Q: The target is a transcriptional regulator from Cupriavidus: MNTPLNQSALASAVDALGGLSKAATALNVTTNRLANWLKRGVPAERCPDIEAATGVPCEVLRPDVNWQVLRRIPTHVHSNGELQQSVVSGDER

The starting binder is a nanobody, numbered sequentially: EVQLVESGGGLVQPGGSLRLSCAASGYTVSTSNNGWYRQAPGKGREFVAAILRDGSTYYADSVKGRFTISRDNSKNTVYLQMNSLRAEDTAVYYCAAYVKRGRLKPYWGQGTQVTVSS

A: All structures and outcomes here are computed predictions, not measurements.

Q: What is the net effect on binding of Leu104Phe with Pro106Leu in the binder's CDR3?

A: A predicted gain. Leu104 touches only target Thr54, whereas Phe104 lies along Ala52 through Gly55 and forms a backbone hydrogen bond with Ala52. Leu106 reaches target Arg71, where proline had no steady contact. The binder shifts, losing a few contacts while its framework Tyr37 gains hydrogen bonds to target Glu59 and Arg71. Broader packing probably helps, though neither mutation can be credited alone. Both enter the parent sequence.

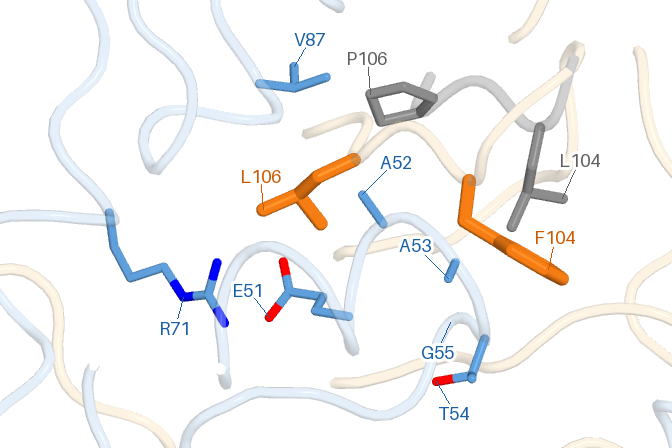
Leu104Phe and Pro106Leu near target Ala52 to Gly55 and Arg71, with old side chains gray, new ones orange and target residues blue. These views use one predicted model apiece and draw its polar contacts as dashes; a bond that most other predictions lack is treated as absent in the text.

Q: Does Arg103Thr strengthen the binder's hold?

A: No, predicted binding stays roughly level. Threonine keeps contact with target Ala52 but gives up Ala53 and arginine's salt bridge and hydrogen bond to Asp49, and the pose shifts. That charge pair appears dispensable, though the parent sequence keeps Arg103.

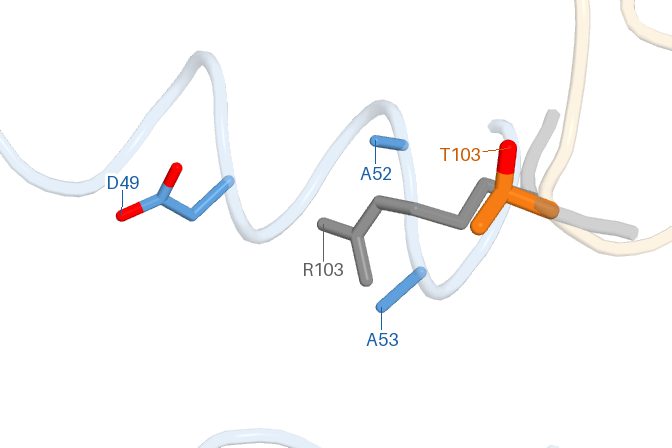
Arg103Thr beside target Asp49, Ala52 and Ala53.

Q: Is Tyr98Trp, also in CDR3, likely to make the binder stickier?

A: Yes, it is predicted to be stickier. Both rings rest against target Glu51, Gly55 and Pro57, but in an adjusted pose tryptophan also hydrogen bonds to Glu51. Its indole plausibly suits this spot by combining a broad face with a well-placed donor. Trp98 is carried forward.

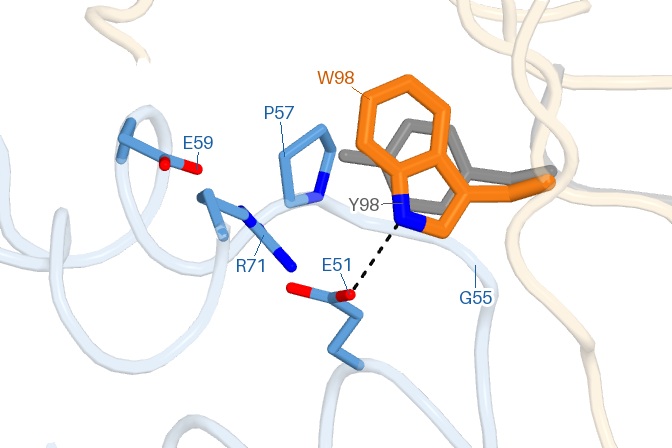
Tyr98Trp beside target Glu51, Gly55 and Pro57.

Q: Is the mutant with Phe104Tyr and Lys105Pro a better binder than the parent sequence?

A: No, they are predicted to be on par. Tyr104 retains the backbone bond to target Ala52 and most of the packing, and neither residue at 105 makes steady contact. Binder Tyr58 loses its hydrogen bond to target Ser8. Neither mutation is kept.

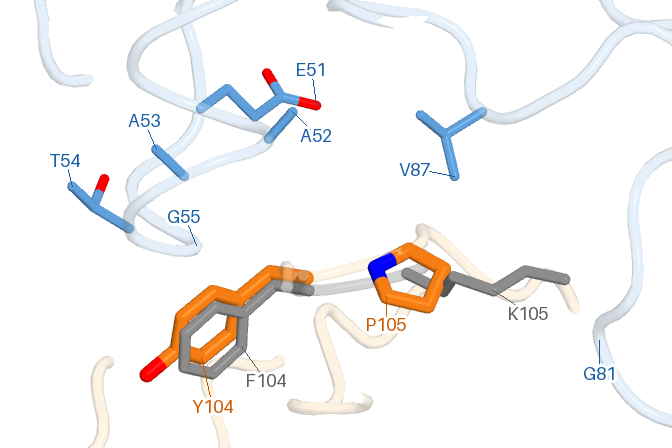
Phe104Tyr and Lys105Pro with target Glu51 to Gly55.

Q: What is the net effect of Leu52Arg and Tyr58Phe in CDR2, together with Leu106Phe?

A: A large predicted loss. In the parent sequence, Leu52 touches target Ala9, Tyr58 contacts target Asn6, Ser8, Ala9 and Val60, and Leu106 meets target Arg71. The mutant cannot be placed reliably, so it has no contacts to compare. A charge on a nonpolar patch could be costly, but the cause is unresolved, and all three are dropped.

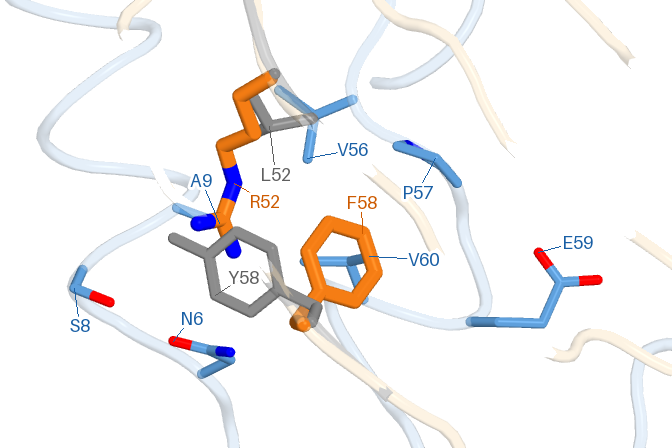
Leu52Arg and Tyr58Phe laid onto the parent pose, near target Ser8, Ala9 and Val60.

Q: Does Asn33Tyr in CDR1, with Arg103Phe, strengthen the hold?

A: No, predicted binding is much weaker, and both are discarded. Asn33 hydrogen bonds to the backbone of target Gly55; tyrosine bonds to that of Thr54 instead, and the binder moves. Phe103 loses the bonds to target Asp49. Since Thr103 loses those harmlessly, bulk at 33 is the likelier problem.

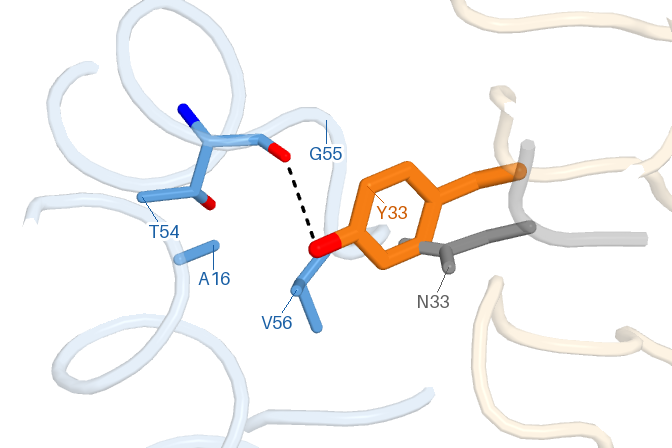
Asn33Tyr beside target Thr54, Gly55 and Val56.

Q: Is Ser56Asn in CDR2 likely to make the binder stickier?

A: No, binding is expected to be unchanged. Neither side chain engages the target steadily, although binder Asn33 and Phe47 lose some packing. The parent sequence stays as it is.

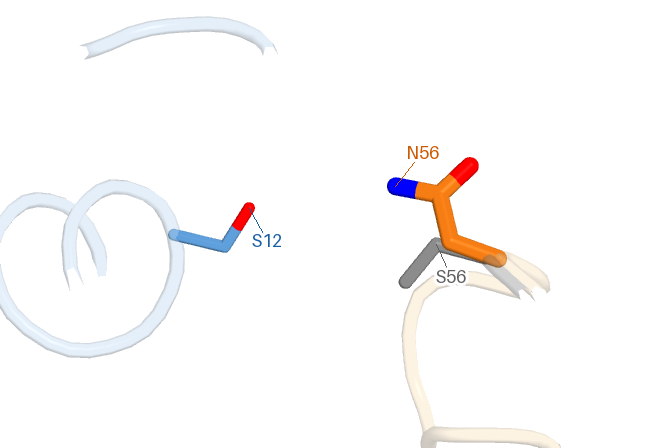
Ser56Asn with target Ser12.

Q: Is the Asn33Thr mutant a better binder?

A: No, it is modelled as on par and is not adopted. Threonine, also small and polar, preserves the hydrogen bond to the target's Gly55 backbone, while its packing moves from Gly55 to Pro57. Binder Trp98 also loses contact with Gly55.

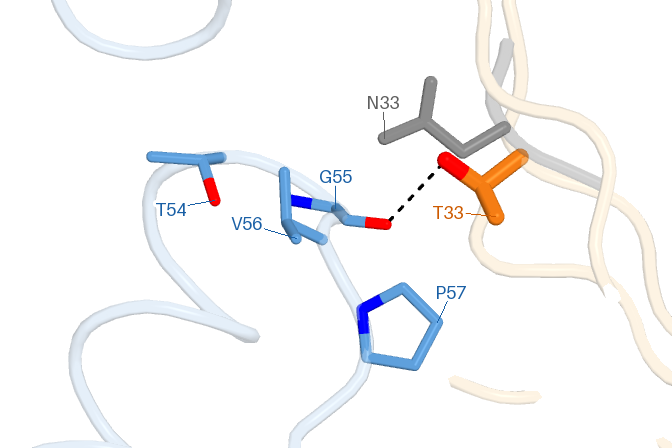
Asn33Thr beside target Gly55 and Pro57.

Q: What is the net effect of Ala50Val, Asp54Glu and Lys105Ser?

A: No net effect is predicted. In CDR2, Val50 rests on target Pro57, which alanine only grazes, and Glu54 keeps aspartate's hydrogen bond to target Ser12. Position 105 stays unengaged, while binder Trp108 picks up target Ile73. None is retained.

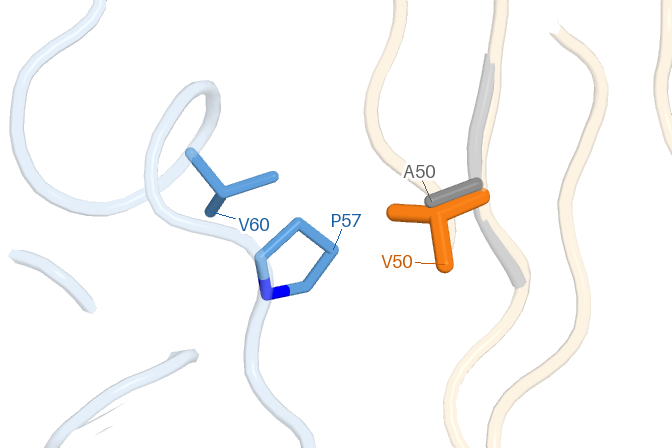
Ala50Val beside target Pro57 and Val60.

Q: Do Leu52Ile, Asp54Asn and Lys105Leu strengthen the hold?

A: No, computed binding stays about where it was, so the parent sequence stands. Ile52 leaves target Ala9 and only brushes Pro57, Leu105 finds no steady partner, and binder Arg103 loses its salt bridge as the pose shifts. Asn54 still bonds to target Ser12, suggesting that this contact needs no charge.

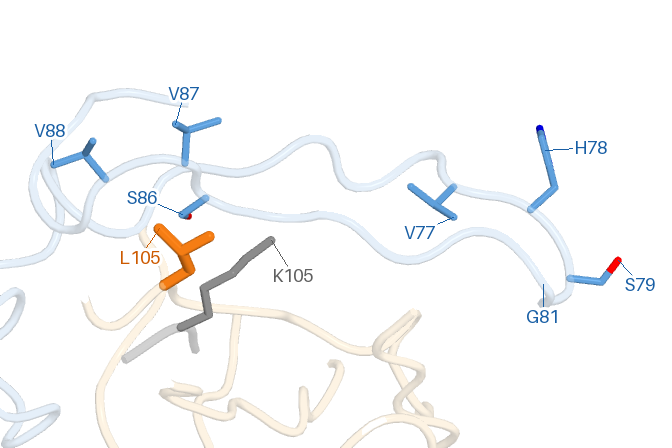
Lys105Leu with target Val77 to Ser79 and Ser86 to Val88.

Q: Are Arg53Trp and Ser56Asn, both in CDR2, likely to make the binder stickier?

A: No, predicted binding is about the same. Arg53 skims target Ala16 and Thr54, whereas tryptophan settles against Ser12 and Ala16. Asn56 has no steady contact, and binder Tyr58 loses its bond to target Ser8. The pair is not adopted.

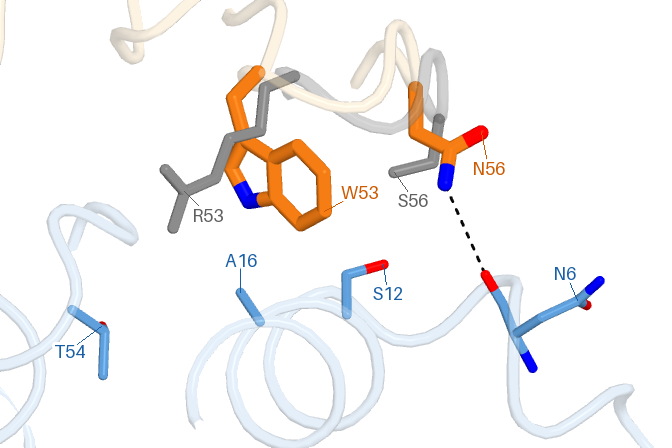
Arg53Trp and Ser56Asn near target Ser12, Ala16 and Thr54.

Q: Is the mutant with Asn33Val, Phe104Ile and Lys105Leu a better binder?

A: No, it is predicted to be poorer and is set aside. Val33 touches target Gly55 and Pro57, but its side chain cannot hydrogen bond. Ile104 loses target Ala52 and Ala53, including the backbone bond, and neighboring binder Arg103 lets go of target Asp49 and Ala52. Position 105 remains free. The lost hydrogen bonds to the target backbone may together explain the decline.

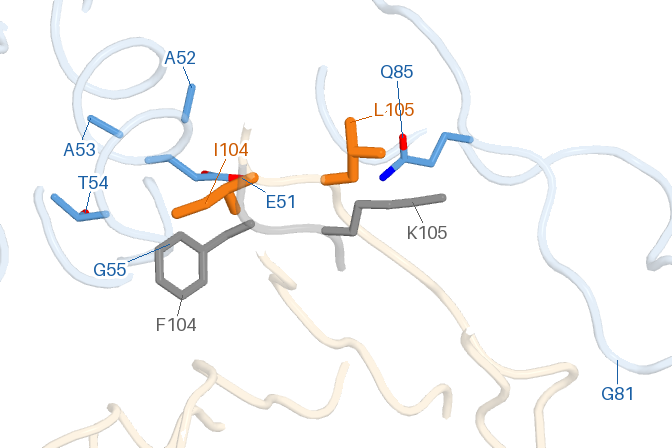
Phe104Ile and Lys105Leu with target Glu51 to Gly55.

Q: What is the net effect of Asn33Leu with Asp54Glu?

A: A large predicted loss, with no dependable pose, so neither is kept. Glu54 is tolerated in an earlier mutant, which points toward Leu33, whose side chain cannot replace asparagine's hydrogen bond to target Gly55.

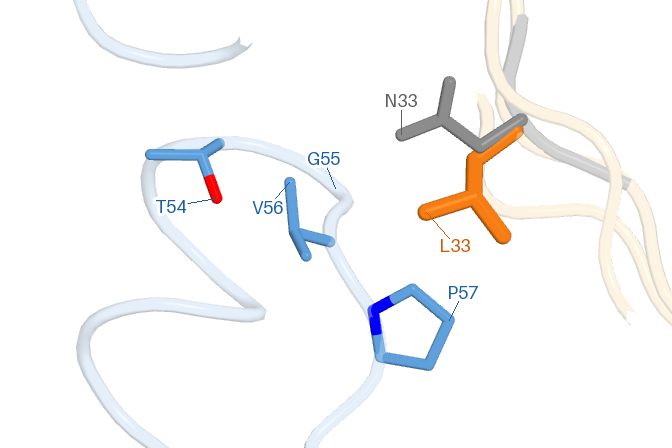
Asn33Leu laid onto the parent pose, near target Thr54 to Pro57.

Q: Do Asn33Asp, Ala50Gly and Asp54Ala strengthen the hold?

A: No, predicted binding is far weaker, and the parent sequence stands. No trustworthy pose emerges, leaving only chemical inference. Aspartate lacks asparagine's donor for the target's Gly55 backbone, Ala54 cannot make the side-chain bond to target Ser12, and Gly50 removes a methyl near target Pro57 and Val60. Any of these could contribute.

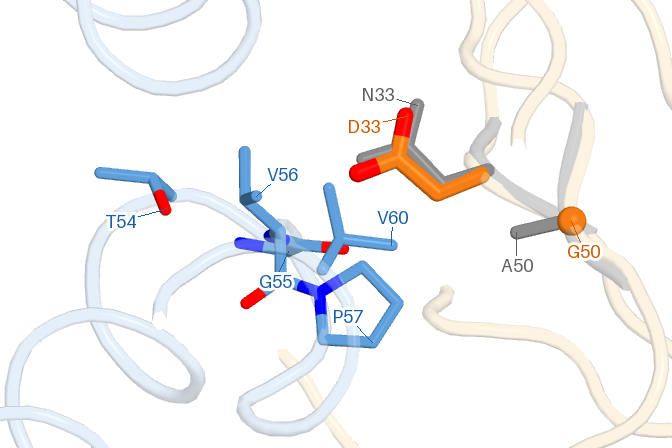
Asn33Asp and Ala50Gly laid onto the parent pose, near target Gly55, Pro57 and Val60.

Q: Are Leu52Ala and Tyr58Leu likely to make the binder stickier?

A: No, it is expected to be much less sticky, and both are dropped. Ala52 hardly reaches target Ala9, and Leu58 keeps target Val60 but trades Asn6, Ser8 and Ala9 for Leu5 and Pro63. The pose shifts, and binder Asn33, Phe47 and Asp54 each lose a contact. The larger side chains may help seat CDR2 against the target helix.

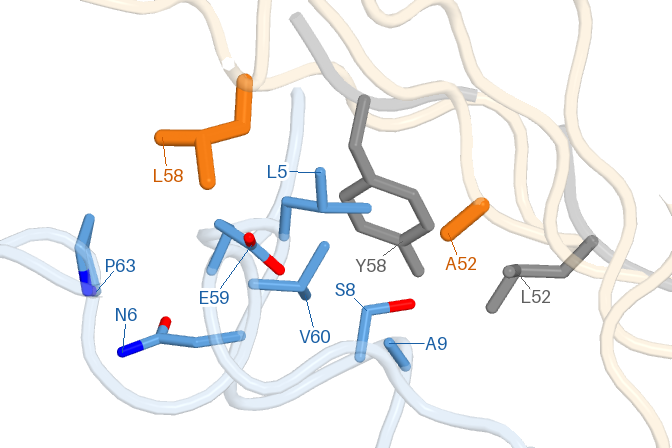
Leu52Ala and Tyr58Leu near target Leu5, Ala9, Val60 and Pro63.

Q: Is the mutant combining Asn33Thr, Arg53Trp and Ser56Asn a better binder?

A: Yes, it is predicted to be better. Thr33 keeps the bond to target Gly55 and touches Pro57. In a shifted pose, Trp53 spreads over target Ser12, Ala13, Ala16, Thr54 and Val56, far beyond arginine's light contact, and Asn56 now hydrogen bonds to target Ser12. Neither Asn33Thr alone nor the other two together brings a gain, so they appear to cooperate, perhaps because threonine lets CDR2 settle closer. All three join the parent sequence.

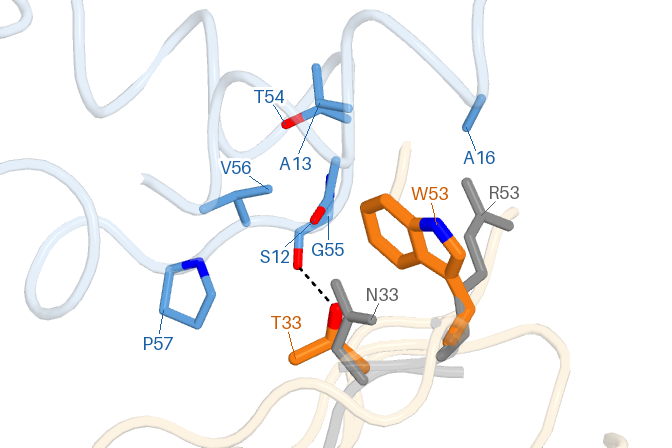
Arg53Trp and Asn33Thr near target Ser12, Ala13, Ala16 and Thr54 to Pro57.

Q: What is the net effect of Phe104His?

A: None is predicted, and Phe104 stays. Histidine reproduces the backbone bond to target Ala52 and the packing through Gly55, though binder Trp53 loses target Thr54. A more polar ring seems acceptable here.

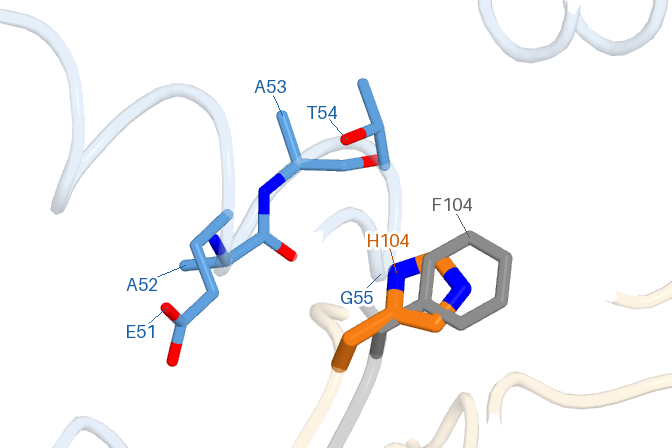
Phe104His beside target Glu51 to Gly55.

Q: Does Phe104Val strengthen the hold?

A: No, modelled binding is roughly unchanged, and Phe104 again stays. Valine gives up target Ala53 but keeps the backbone bond to Ala52, while binder Arg103 loses its hydrogen bond to target Asp49. A ring at 104 therefore appears unnecessary in this parent sequence.

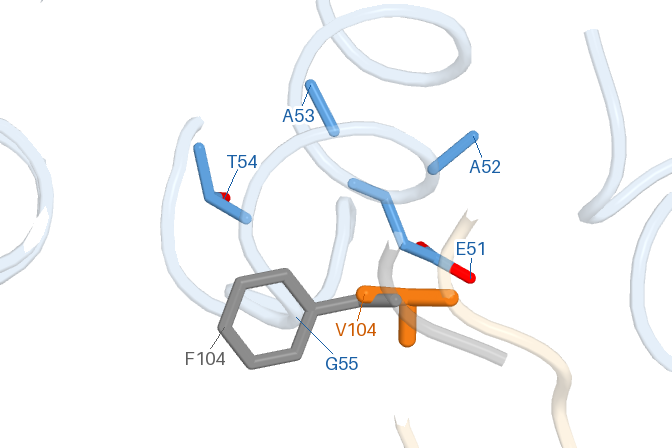
Phe104Val beside target Glu51 to Gly55.

Q: Which design is best overall?

A: The one carrying Asn33Thr, Arg53Trp, Ser56Asn, Tyr98Trp, Leu104Phe and Pro106Leu, predicted to bind far better than the start: EVQLVESGGGLVQPGGSLRLSCAASGYTVSTSTNGWYRQAPGKGREFVAAILWDGNTYYADSVKGRFTISRDNSKNTVYLQMNSLRAEDTAVYYCAAWVKRGRFKLYWGQGTQVTVSS

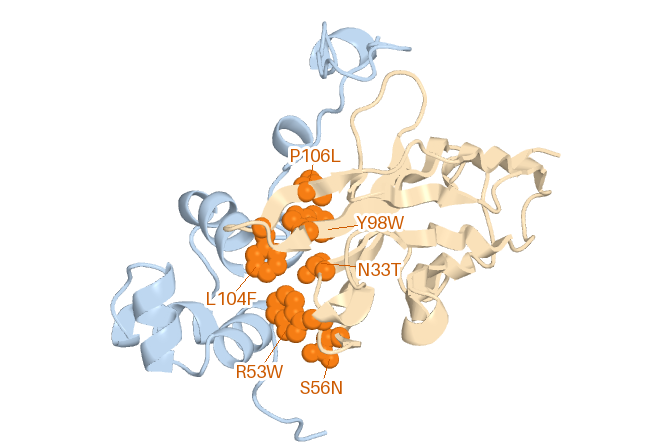
The final complex, with the target pale blue, the binder pale orange and side chains that differ from the start as orange spheres.

Q: What does this target want from a binder?

A: The predictions favor covering target Glu51 to Pro57 while hydrogen bonding to its exposed backbone. On the binder, that means tryptophan at 98, a small neutral donor such as threonine or asparagine at 33, and a residue at 104 that preserves the backbone bond to target Ala52, as phenylalanine, tyrosine, histidine and valine do.

Against the target helix bearing Ala9 to Ala16, they favor Trp53 and Asn56 in combination with Thr33, supported by leucine or isoleucine at 52, a hydrogen bonding side chain at 54, and Tyr58. Binder Tyr37, Phe47, Leu106 and Trp108 add aromatic and aliphatic packing around target Glu59, Val60, Arg71 and Ile73. Binder position 105 is permissive, and the salt bridge from 103 seems optional.

The predictions argue against bulky, nonpolar or acidic residues at 33, and against shrinking 52 and 58 together or placing arginine at 52, although each of these warnings comes from mutants with several changes.